# Interface mutations in a minibinder against CchlT

The target was CchlT, from Actinomycetes.

Target sequence: MLGVMTEVLFSRENGWIPRVIRENGELVLELGAGADANRDPRRFTLPISEAHLAVIRSDLVRHLLLWSAILPLCAAAGIRGPLDERAAVALLDPILLGAPAEVESFFQDIRWDVRRLVAQGADVELLGRGRLFAALGSATERADWSLVREYDANRGRAR

Starting binder sequence: SIDNEPLSPDVYFALRTVTINVKAGATDSQVLSAARFLLEDVPDIKKAMRIVEDFLKFLKKKLGR

Predicted complex (target, then binder):
Amino acid sequence: MLGVMTEVLFSRENGWIPRVIRENGELVLELGAGADANRDPRRFTLPISEAHLAVIRSDLVRHLLLWSAILPLCAAAGIRGPLDERAAVALLDPILLGAPAEVESFFQDIRWDVRRLVAQGADVELLGRGRLFAALGSATERADWSLVREYDANRGRAR
Amino acid sequence: SIDNEPLSPDVYFALRTVTINVKAGATDSQVLSAARFLLEDVPDIKKAMRIVEDFLKFLKKKLGR
């Protein structure tokens, strides 16, 4: 042990969705994103509150919206730069604690990863209209790849 | 033949999104629109969308739809 205590407090089935850990007694949102010099995902963290954790546990849509807003900041850090932590922390209250209409207005003023939300089942047209909560009505935390893998295996076979 | 090539990561992820949307009851138009959006920057979108459409047929058969 190198003197770091880490406990996973909450994670979703899809391991790419940011998880909540307790690291040396503090609540931290942790995600893998971007790429380092070896093309491996970089680890990013930012501090959160108990109120933030409560919303993340209970509200998949806000969790995904937060993820989509953090990802451009991770991309801006590039291969070696730090996360702009002040910018990342500033996303927490508006997205997790704001009323739905306020969240949708906030997203008009920030960068966010539309493709990430579509990949989780968001409706493209509703997202384009700024109807974020309606767009994510079908969103999922699942990481079920079984049917895709089955298709891939079968498409390569001669019959 | 294109069927013998490994699926690119972009296509592989798009097929997962197709699965999510079909299981959620999305129309074919909604499913294909999401896939096309995800694949808009791939080198050969026509080839990619043919795979998506083929997968949609496979998936409907597997799910009884």
């Amino acid at each position: 042990m190198l003197g770091v205590m880490t406990e996973v407090l909450f994670s979703r089935e899809n391991g790419w969705i940011p998880r909540v850990i307790r690291e040396n007694g503090e609540l931290v949102l942790e995600l893998g994103a971007g790429a380092d010099a070896n093309r491996d995902p970089r680890r990013f963290t930012l501090p959160i509150s108990e109120a933030h954790l409560a919303v993340i546990r209970s509200d998949l849509v806000r969790h995904l919206l937060l993820w989509s807003a953090i990802l451009p900041l991770c991309a801006a850090a590039g291969i070696r730069g730090p996360l702009d932590e002040r910018a990342a922390v500033a996303l927490l209250d508006p997205i997790l604690l704001g009323a739905p209409a306020e969240v949708e207005s906030f997203f008009q003023d920030i960068r966010w990863d539309v493709r990430r939300l579509v990949a989780q089942g968001a409706d493209v047209e509703l997202l384009g209209r700024g109807r974020l909560f309606a767009a994510l009505g079908s969103a999922t935390e699942r990481a079920d790849w079984s049917l895709v893998r089955e298709y891939d295996a079968n498409r390569g076979r001669a019959r | 033949s294109i069927d013998n090539e490994p699926l690119s990561p972009d296509v592989y992820f798009a097929l997962r999104t197709v699965t999510i949307n079909v299981k959620a009851g999305a129309t074919d138009s909604q499913v294909l629109s999401a896939a096309r959006f995800l694949l808009e920057d791939v080198p050969d979108i026509k080839k990619a969308m043919r795979i998506v459409e083929d997968f949609l047929k496979f998936l409907k058969k597997k799910l009884g739809r």

All structures and binding effects described here were predicted by computation, and none was measured.

## The binder's loops and helix 1

The first design combined two loop mutations, E to L at positions 5 and 40. The backbone of E5 had hydrogen-bonded to target R155, and E40 had formed a salt bridge with target R115. Predicted affinity after these mutations was greatly reduced, and the variant could not be placed reliably on the target. Leucine cannot pair with arginine's charge, a plausible cost at position 40, although the two effects were not separated.

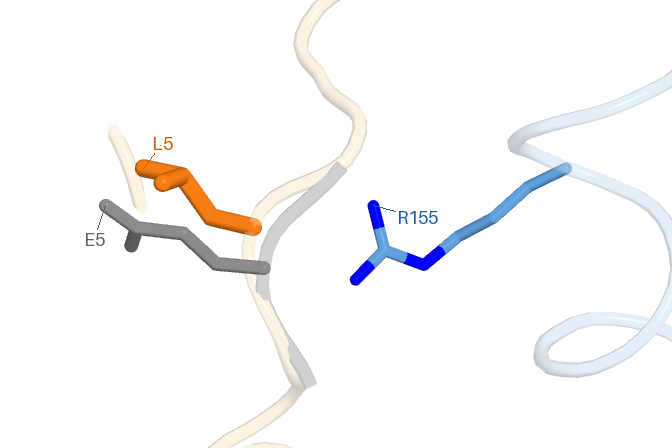
E to L at position 5 beside target R155, with the old side chain in gray, the new one in orange and target residues in blue. The close-ups each come from a single predicted structure, whose polar contacts are dashed; the description keeps to bonds found in a majority of the models.

The next mutation was N to S at position 21 in helix 1, where asparagine had grazed target G121. Computed affinity stood below that of the parent sequence. Serine made the same marginal contact, so the contacts did not explain the decline.

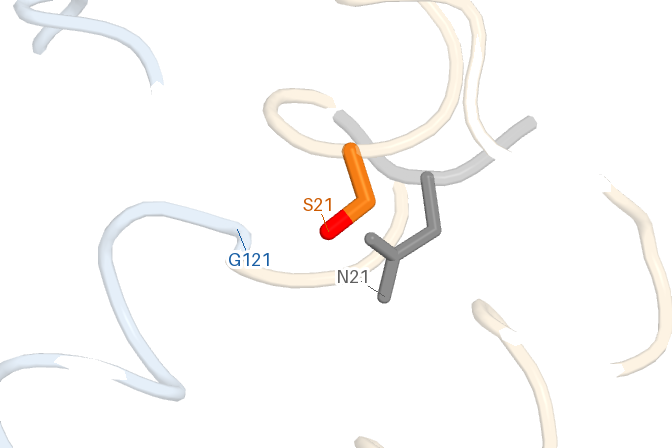
N to S at position 21, with target G121.

K to I at position 23 replaced a helix 1 lysine that had formed a salt bridge with target D144. Benchmarked against the parent sequence, the variant ranked far lower for predicted binding. No dependable complex emerged, probably because isoleucine offered the aspartate no positive charge.

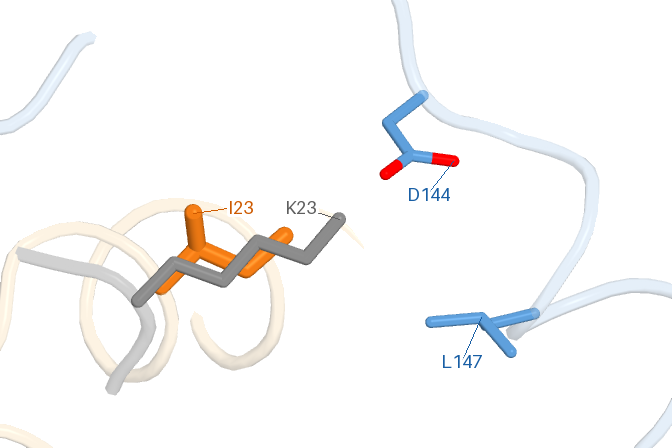
K to I at position 23, with target D144 and L147.

## The binder's helices 2 and 3 and other interface positions

L to R at position 38 was built into helix 2, where leucine had rested against target R115, V118 and A119. This design was predicted to be a much weaker binder than the parent sequence, and its position on the target was uncertain. A charged side chain was likely a poor match for a largely nonpolar patch bordered by another arginine.

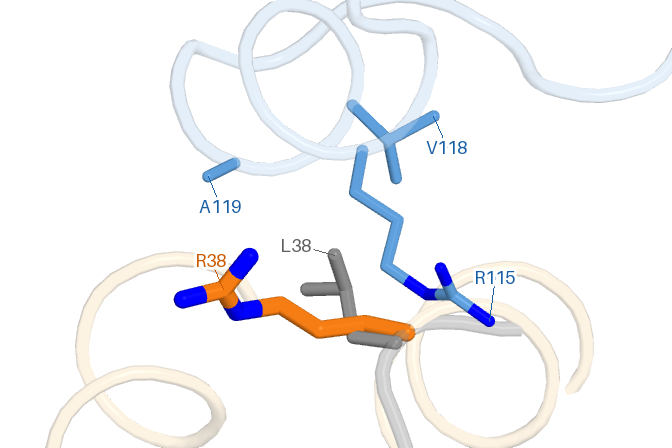
L to R at position 38, overlaid on the parent's pose, with target R115, V118 and A119.

Another design paired A to K at position 24 in helix 1 with F to L at position 55 in helix 3. A24 had made no consistent contact, while F55 had lain against target V148 and Y151. Modelled binding got worse. K24 met target S138 and hydrogen-bonded to its backbone, L55 retained only Y151, and binder T19 gained contact with target L147. The added contacts did not yield a net benefit, and neither mutation could be blamed individually.

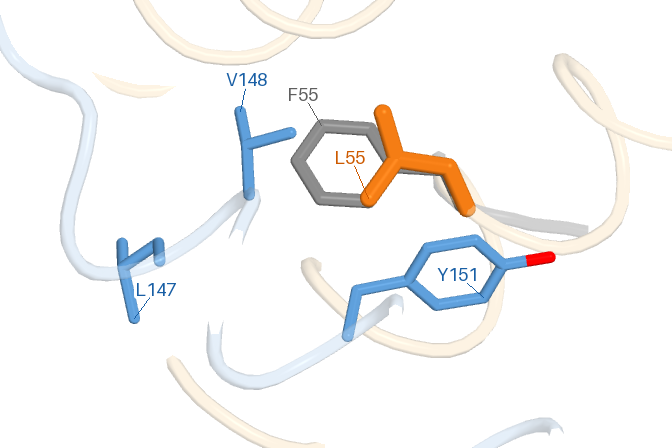
F to L at position 55, with target L147, V148 and Y151.

Q to E at position 30 altered a helix 2 residue that had lightly touched target D123. The variant was expected to bind far more loosely than the parent sequence and had no well-defined binding mode. Repulsion between the new carboxylate and D123 was a reasonable explanation.

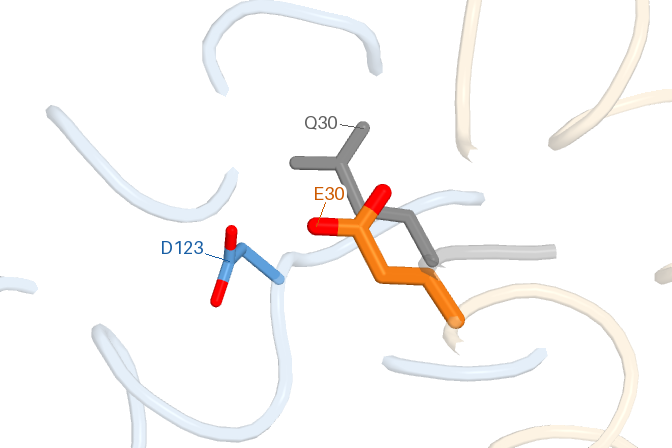
Q to E at position 30, with target D123.

A to M at position 24 lengthened a side chain that had lacked a steady target partner. Predicted affinity was sharply reduced, with no convincing placement on the target. Length alone seemed an unlikely cause, since lysine had been accommodated here in a modelled complex. Methionine may instead have lacked the polar group needed beside the target backbone.

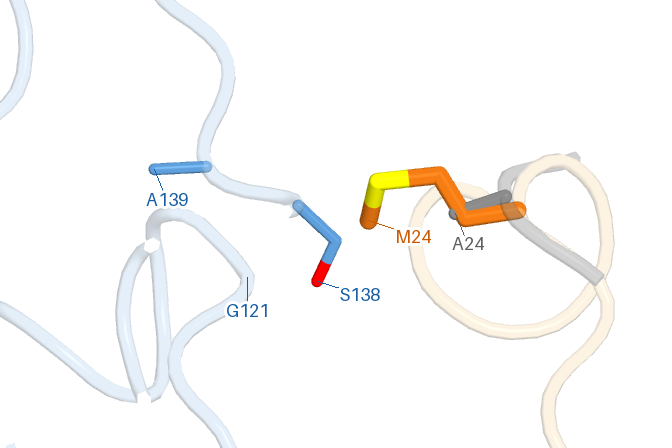
A to M at position 24, with target G121, S138 and A139.

D to Q at position 3, in the N-terminal loop, accompanied L to W at position 15 in helix 1. D3 had brushed target R155 and G156, and L15 had packed against target V148 and Y151. Computed affinity stood far below that of the parent sequence, and the bound arrangement was unresolved. Tryptophan may have crowded the space that leucine filled, though removing the charge near R155 could also have contributed.

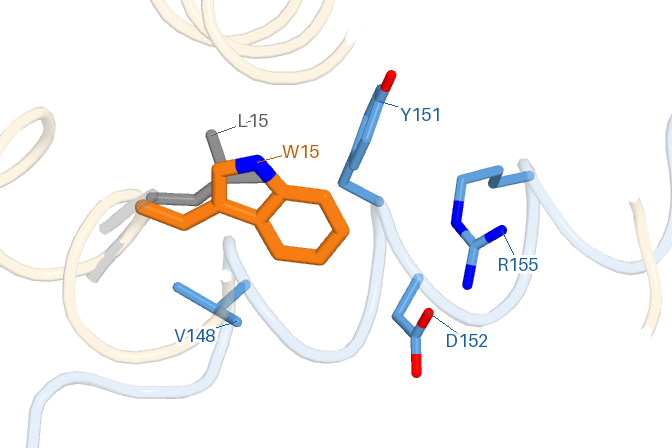
L to W at position 15, with target V148, Y151, D152 and R155.

F to W at position 55 enlarged the aromatic side chain in contact with target V148 and Y151. Against the parent sequence, this design ranked much lower for predicted binding. It gave no reliable complex, suggesting that there was too little room for the indole ring. The starting binder remained the parent sequence.

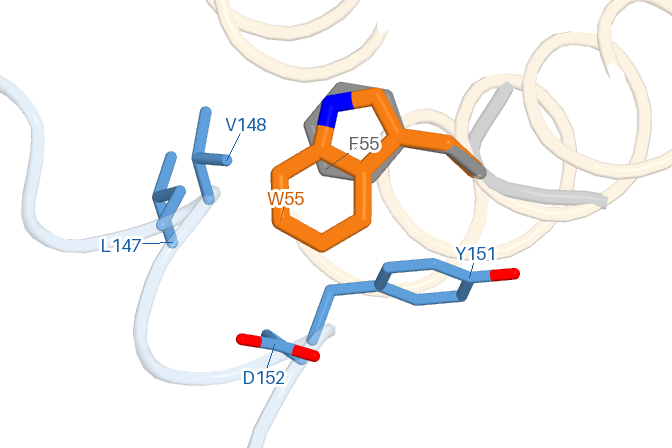
F to W at position 55, overlaid on the parent's pose, with target L147, V148, Y151 and D152.

F to L at position 37 in helix 2 was combined with F to N at position 55. F37 had covered target V114, R115, V118 and V124, and F55 had contacted target V148 and Y151. The variant was predicted to be the stronger binder and became the parent sequence. L37 kept V118 and V124, and N55 kept Y151. Elsewhere, binder T19 gained packing against target L147, as did binder K62 against target E150. Smaller side chains may have let the helices settle differently. However, the earlier design with leucine at position 55 had also gained the T19 contact and fared worse, and neither mutation was tested alone.

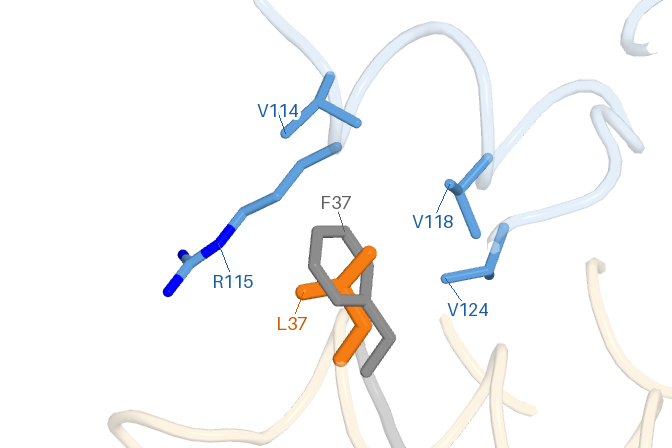
F to L at position 37, with target V114, R115, V118 and V124.

## The target surface from V114 to W145

F to V at position 13 shortened a helix 1 side chain that had leaned on target W145. Modelled binding got better, and the mutation was carried forward. Valine scarcely reached W145, so the contacts did not account for the gain, but an aromatic ring appeared unnecessary here.

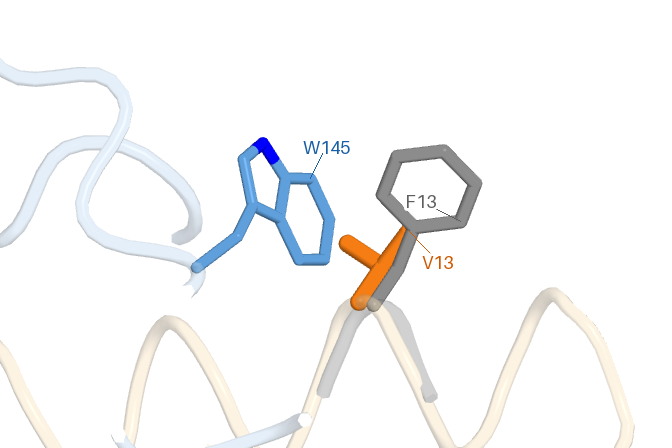
F to V at position 13, with target W145.

A to N at position 24 came next, at an alanine that now just reached target S138. This design was expected to bind more tightly than the parent sequence and replaced it. N24 hydrogen-bonded to the S138 backbone, while binder Q30 lost a hydrogen bond to target D123 and binder K62 lost its packing against target E150. A compact, neutral amide probably suited the exposed backbone. Lysine had also bonded there in a design that fared worse, so the bond alone did not guarantee a gain.

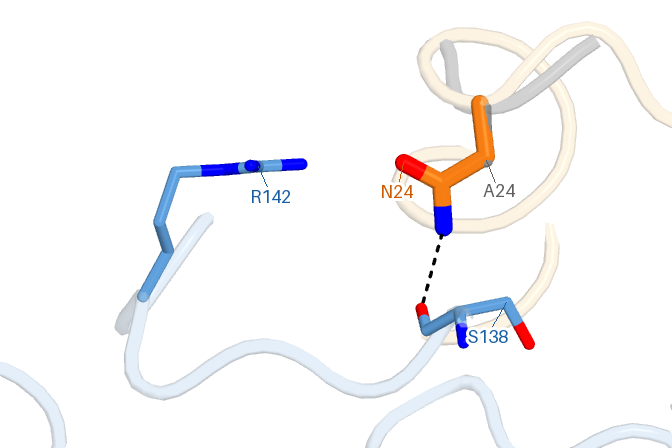
A to N at position 24, with target S138 and R142.

K to R at position 23 was paired with E to D at position 40. K23 had formed a salt bridge with target D144 near the like-charged target R142, and E40 had both packed against and paired with target R115. Predicted affinity was essentially unchanged, and the parent sequence was retained. R23 stayed near R142 and added packing against D144, whereas D40 lost the packing against R115. Both salt bridges survived, suggesting that charge mattered more than exact shape, although opposing effects could have cancelled.

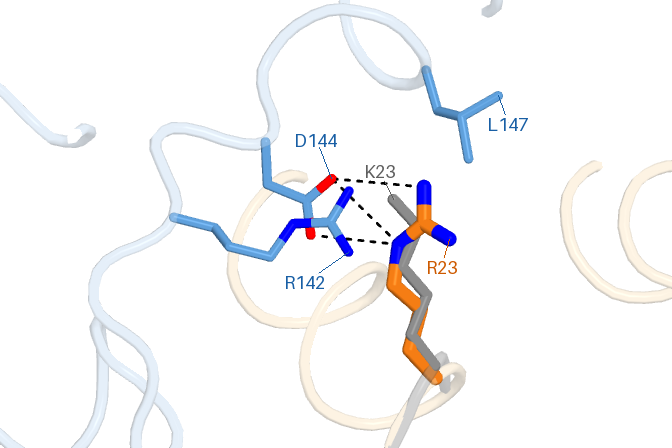
K to R at position 23, with target R142, D144 and L147.

L to T at position 37 changed a residue that, in the current parent sequence, packed against target V118. Computed affinity stood far below the parent's, and no trustworthy pose was found. Threonine was probably too short and polar for this hydrophobic patch, and its branching is also less favorable in a helix.

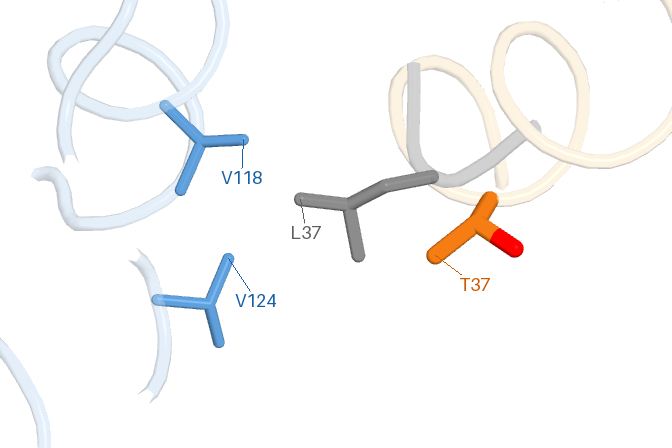
L to T at position 37, with target V118 and V124.

R to Q at position 16 involved an extensively connected helix 1 residue. R16 had hydrogen-bonded to target Q120 and to the backbone of target A119, R142 and A143, while lying against target D144 and W145. Compared with the parent sequence, the variant ranked lower for predicted binding. Q16 kept W145 but hydrogen-bonded only to the D144 backbone, and binder K23 lost its salt bridge with D144. Glutamine apparently lacked the reach and donor groups to sustain arginine's network.

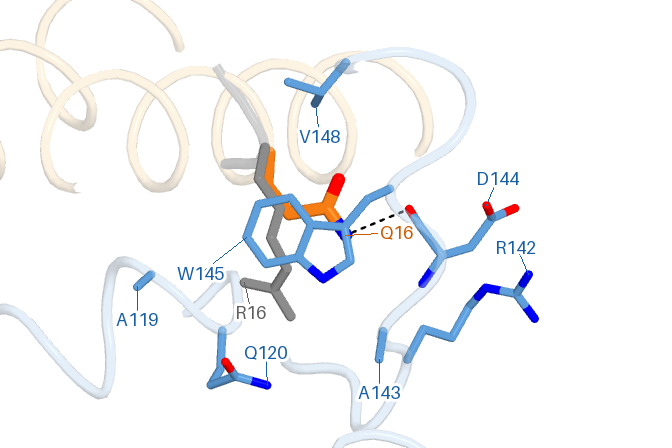
R to Q at position 16, with target A119, Q120, R142, A143, D144, W145 and V148.

L to M at position 37 was combined with D to P at loop position 41. L37 had contacted target V118, and D41 had formed a salt bridge with target R115. The variant was predicted to be neither clearly stronger nor weaker, and was not adopted. M37 reached target V114, V118 and V124, but P41 had no steady contact and binder E40 no longer packed against R115. Broader hydrophobic contact may have offset the lost salt bridge.

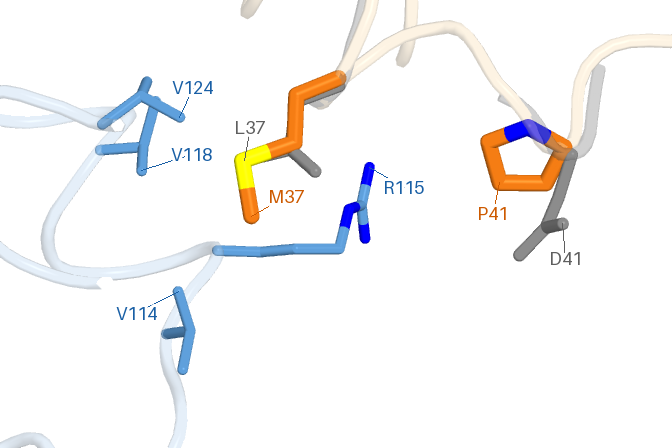
L to M at position 37 and D to P at position 41, with target V114, R115, V118 and V124.

N to E at position 24 replaced the amide that had hydrogen-bonded to the backbone of target S138. Modelled binding got much worse, and the parent sequence was kept. E24 touched S138 without that bond. Binder R16 lost its hydrogen bond to the target A143 backbone, although binder K62 regained packing against target E150. Glutamate's carboxylate, like methionine's side chain, cannot donate a hydrogen bond, which could explain why both fared poorly.

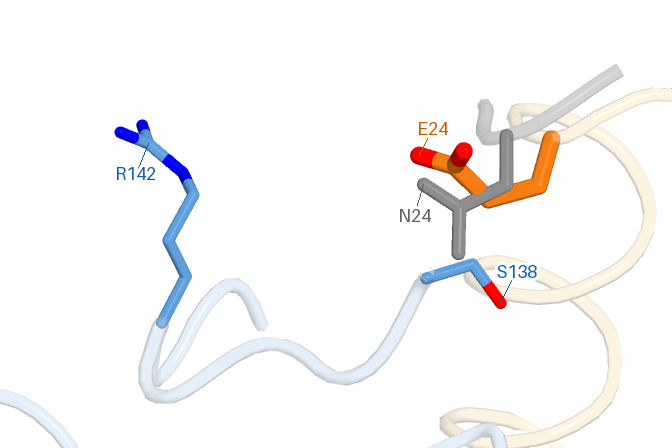
N to E at position 24, with target S138 and R142.

## The interface as a whole

The best design carried F to V at position 13, A to N at position 24, F to L at position 37 and F to N at position 55. It was predicted to bind far better than the starting binder, with a confidently modelled interface.

Final binder sequence: SIDNEPLSPDVYVALRTVTINVKNGATDSQVLSAARLLLEDVPDIKKAMRIVEDNLKFLKKKLGR

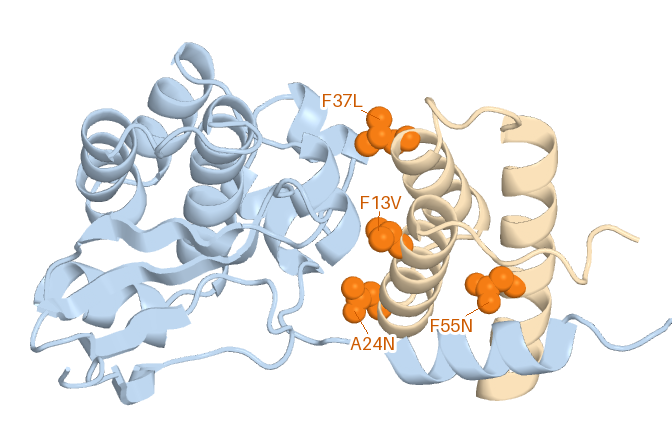
The final complex, with the target in pale blue, the binder in pale orange and side chains that differ from the start as orange spheres.

On binder helix 1, the predictions favored arginine at position 16 for the hydrogen-bond network around target Q120 and R142, a positive charge at position 23 facing target D144, and asparagine at position 24 for the target S138 backbone. Valine was preferred to phenylalanine at position 13, and asparagine to serine at position 21. On helix 2, they favored leucine at position 38 and a medium-sized hydrophobic residue at position 37 against target V118, followed by an acidic residue at loop position 40 for target R115.

The remaining interface lay along target W145 to R155. It was held by the binder's N-terminal loop, Y12, L15 and T19, and by D54, N55, F58, L59 and K62 on helix 3. Most of these were never varied, and asparagine at position 55 was supported only together with leucine at position 37.

The predictions argued against isoleucine at position 23, methionine or glutamate at 24, an acid at 30, threonine at 37 and arginine at 38. They also disfavored tryptophan near target V148 and Y151, at position 55 and, less certainly, at position 15.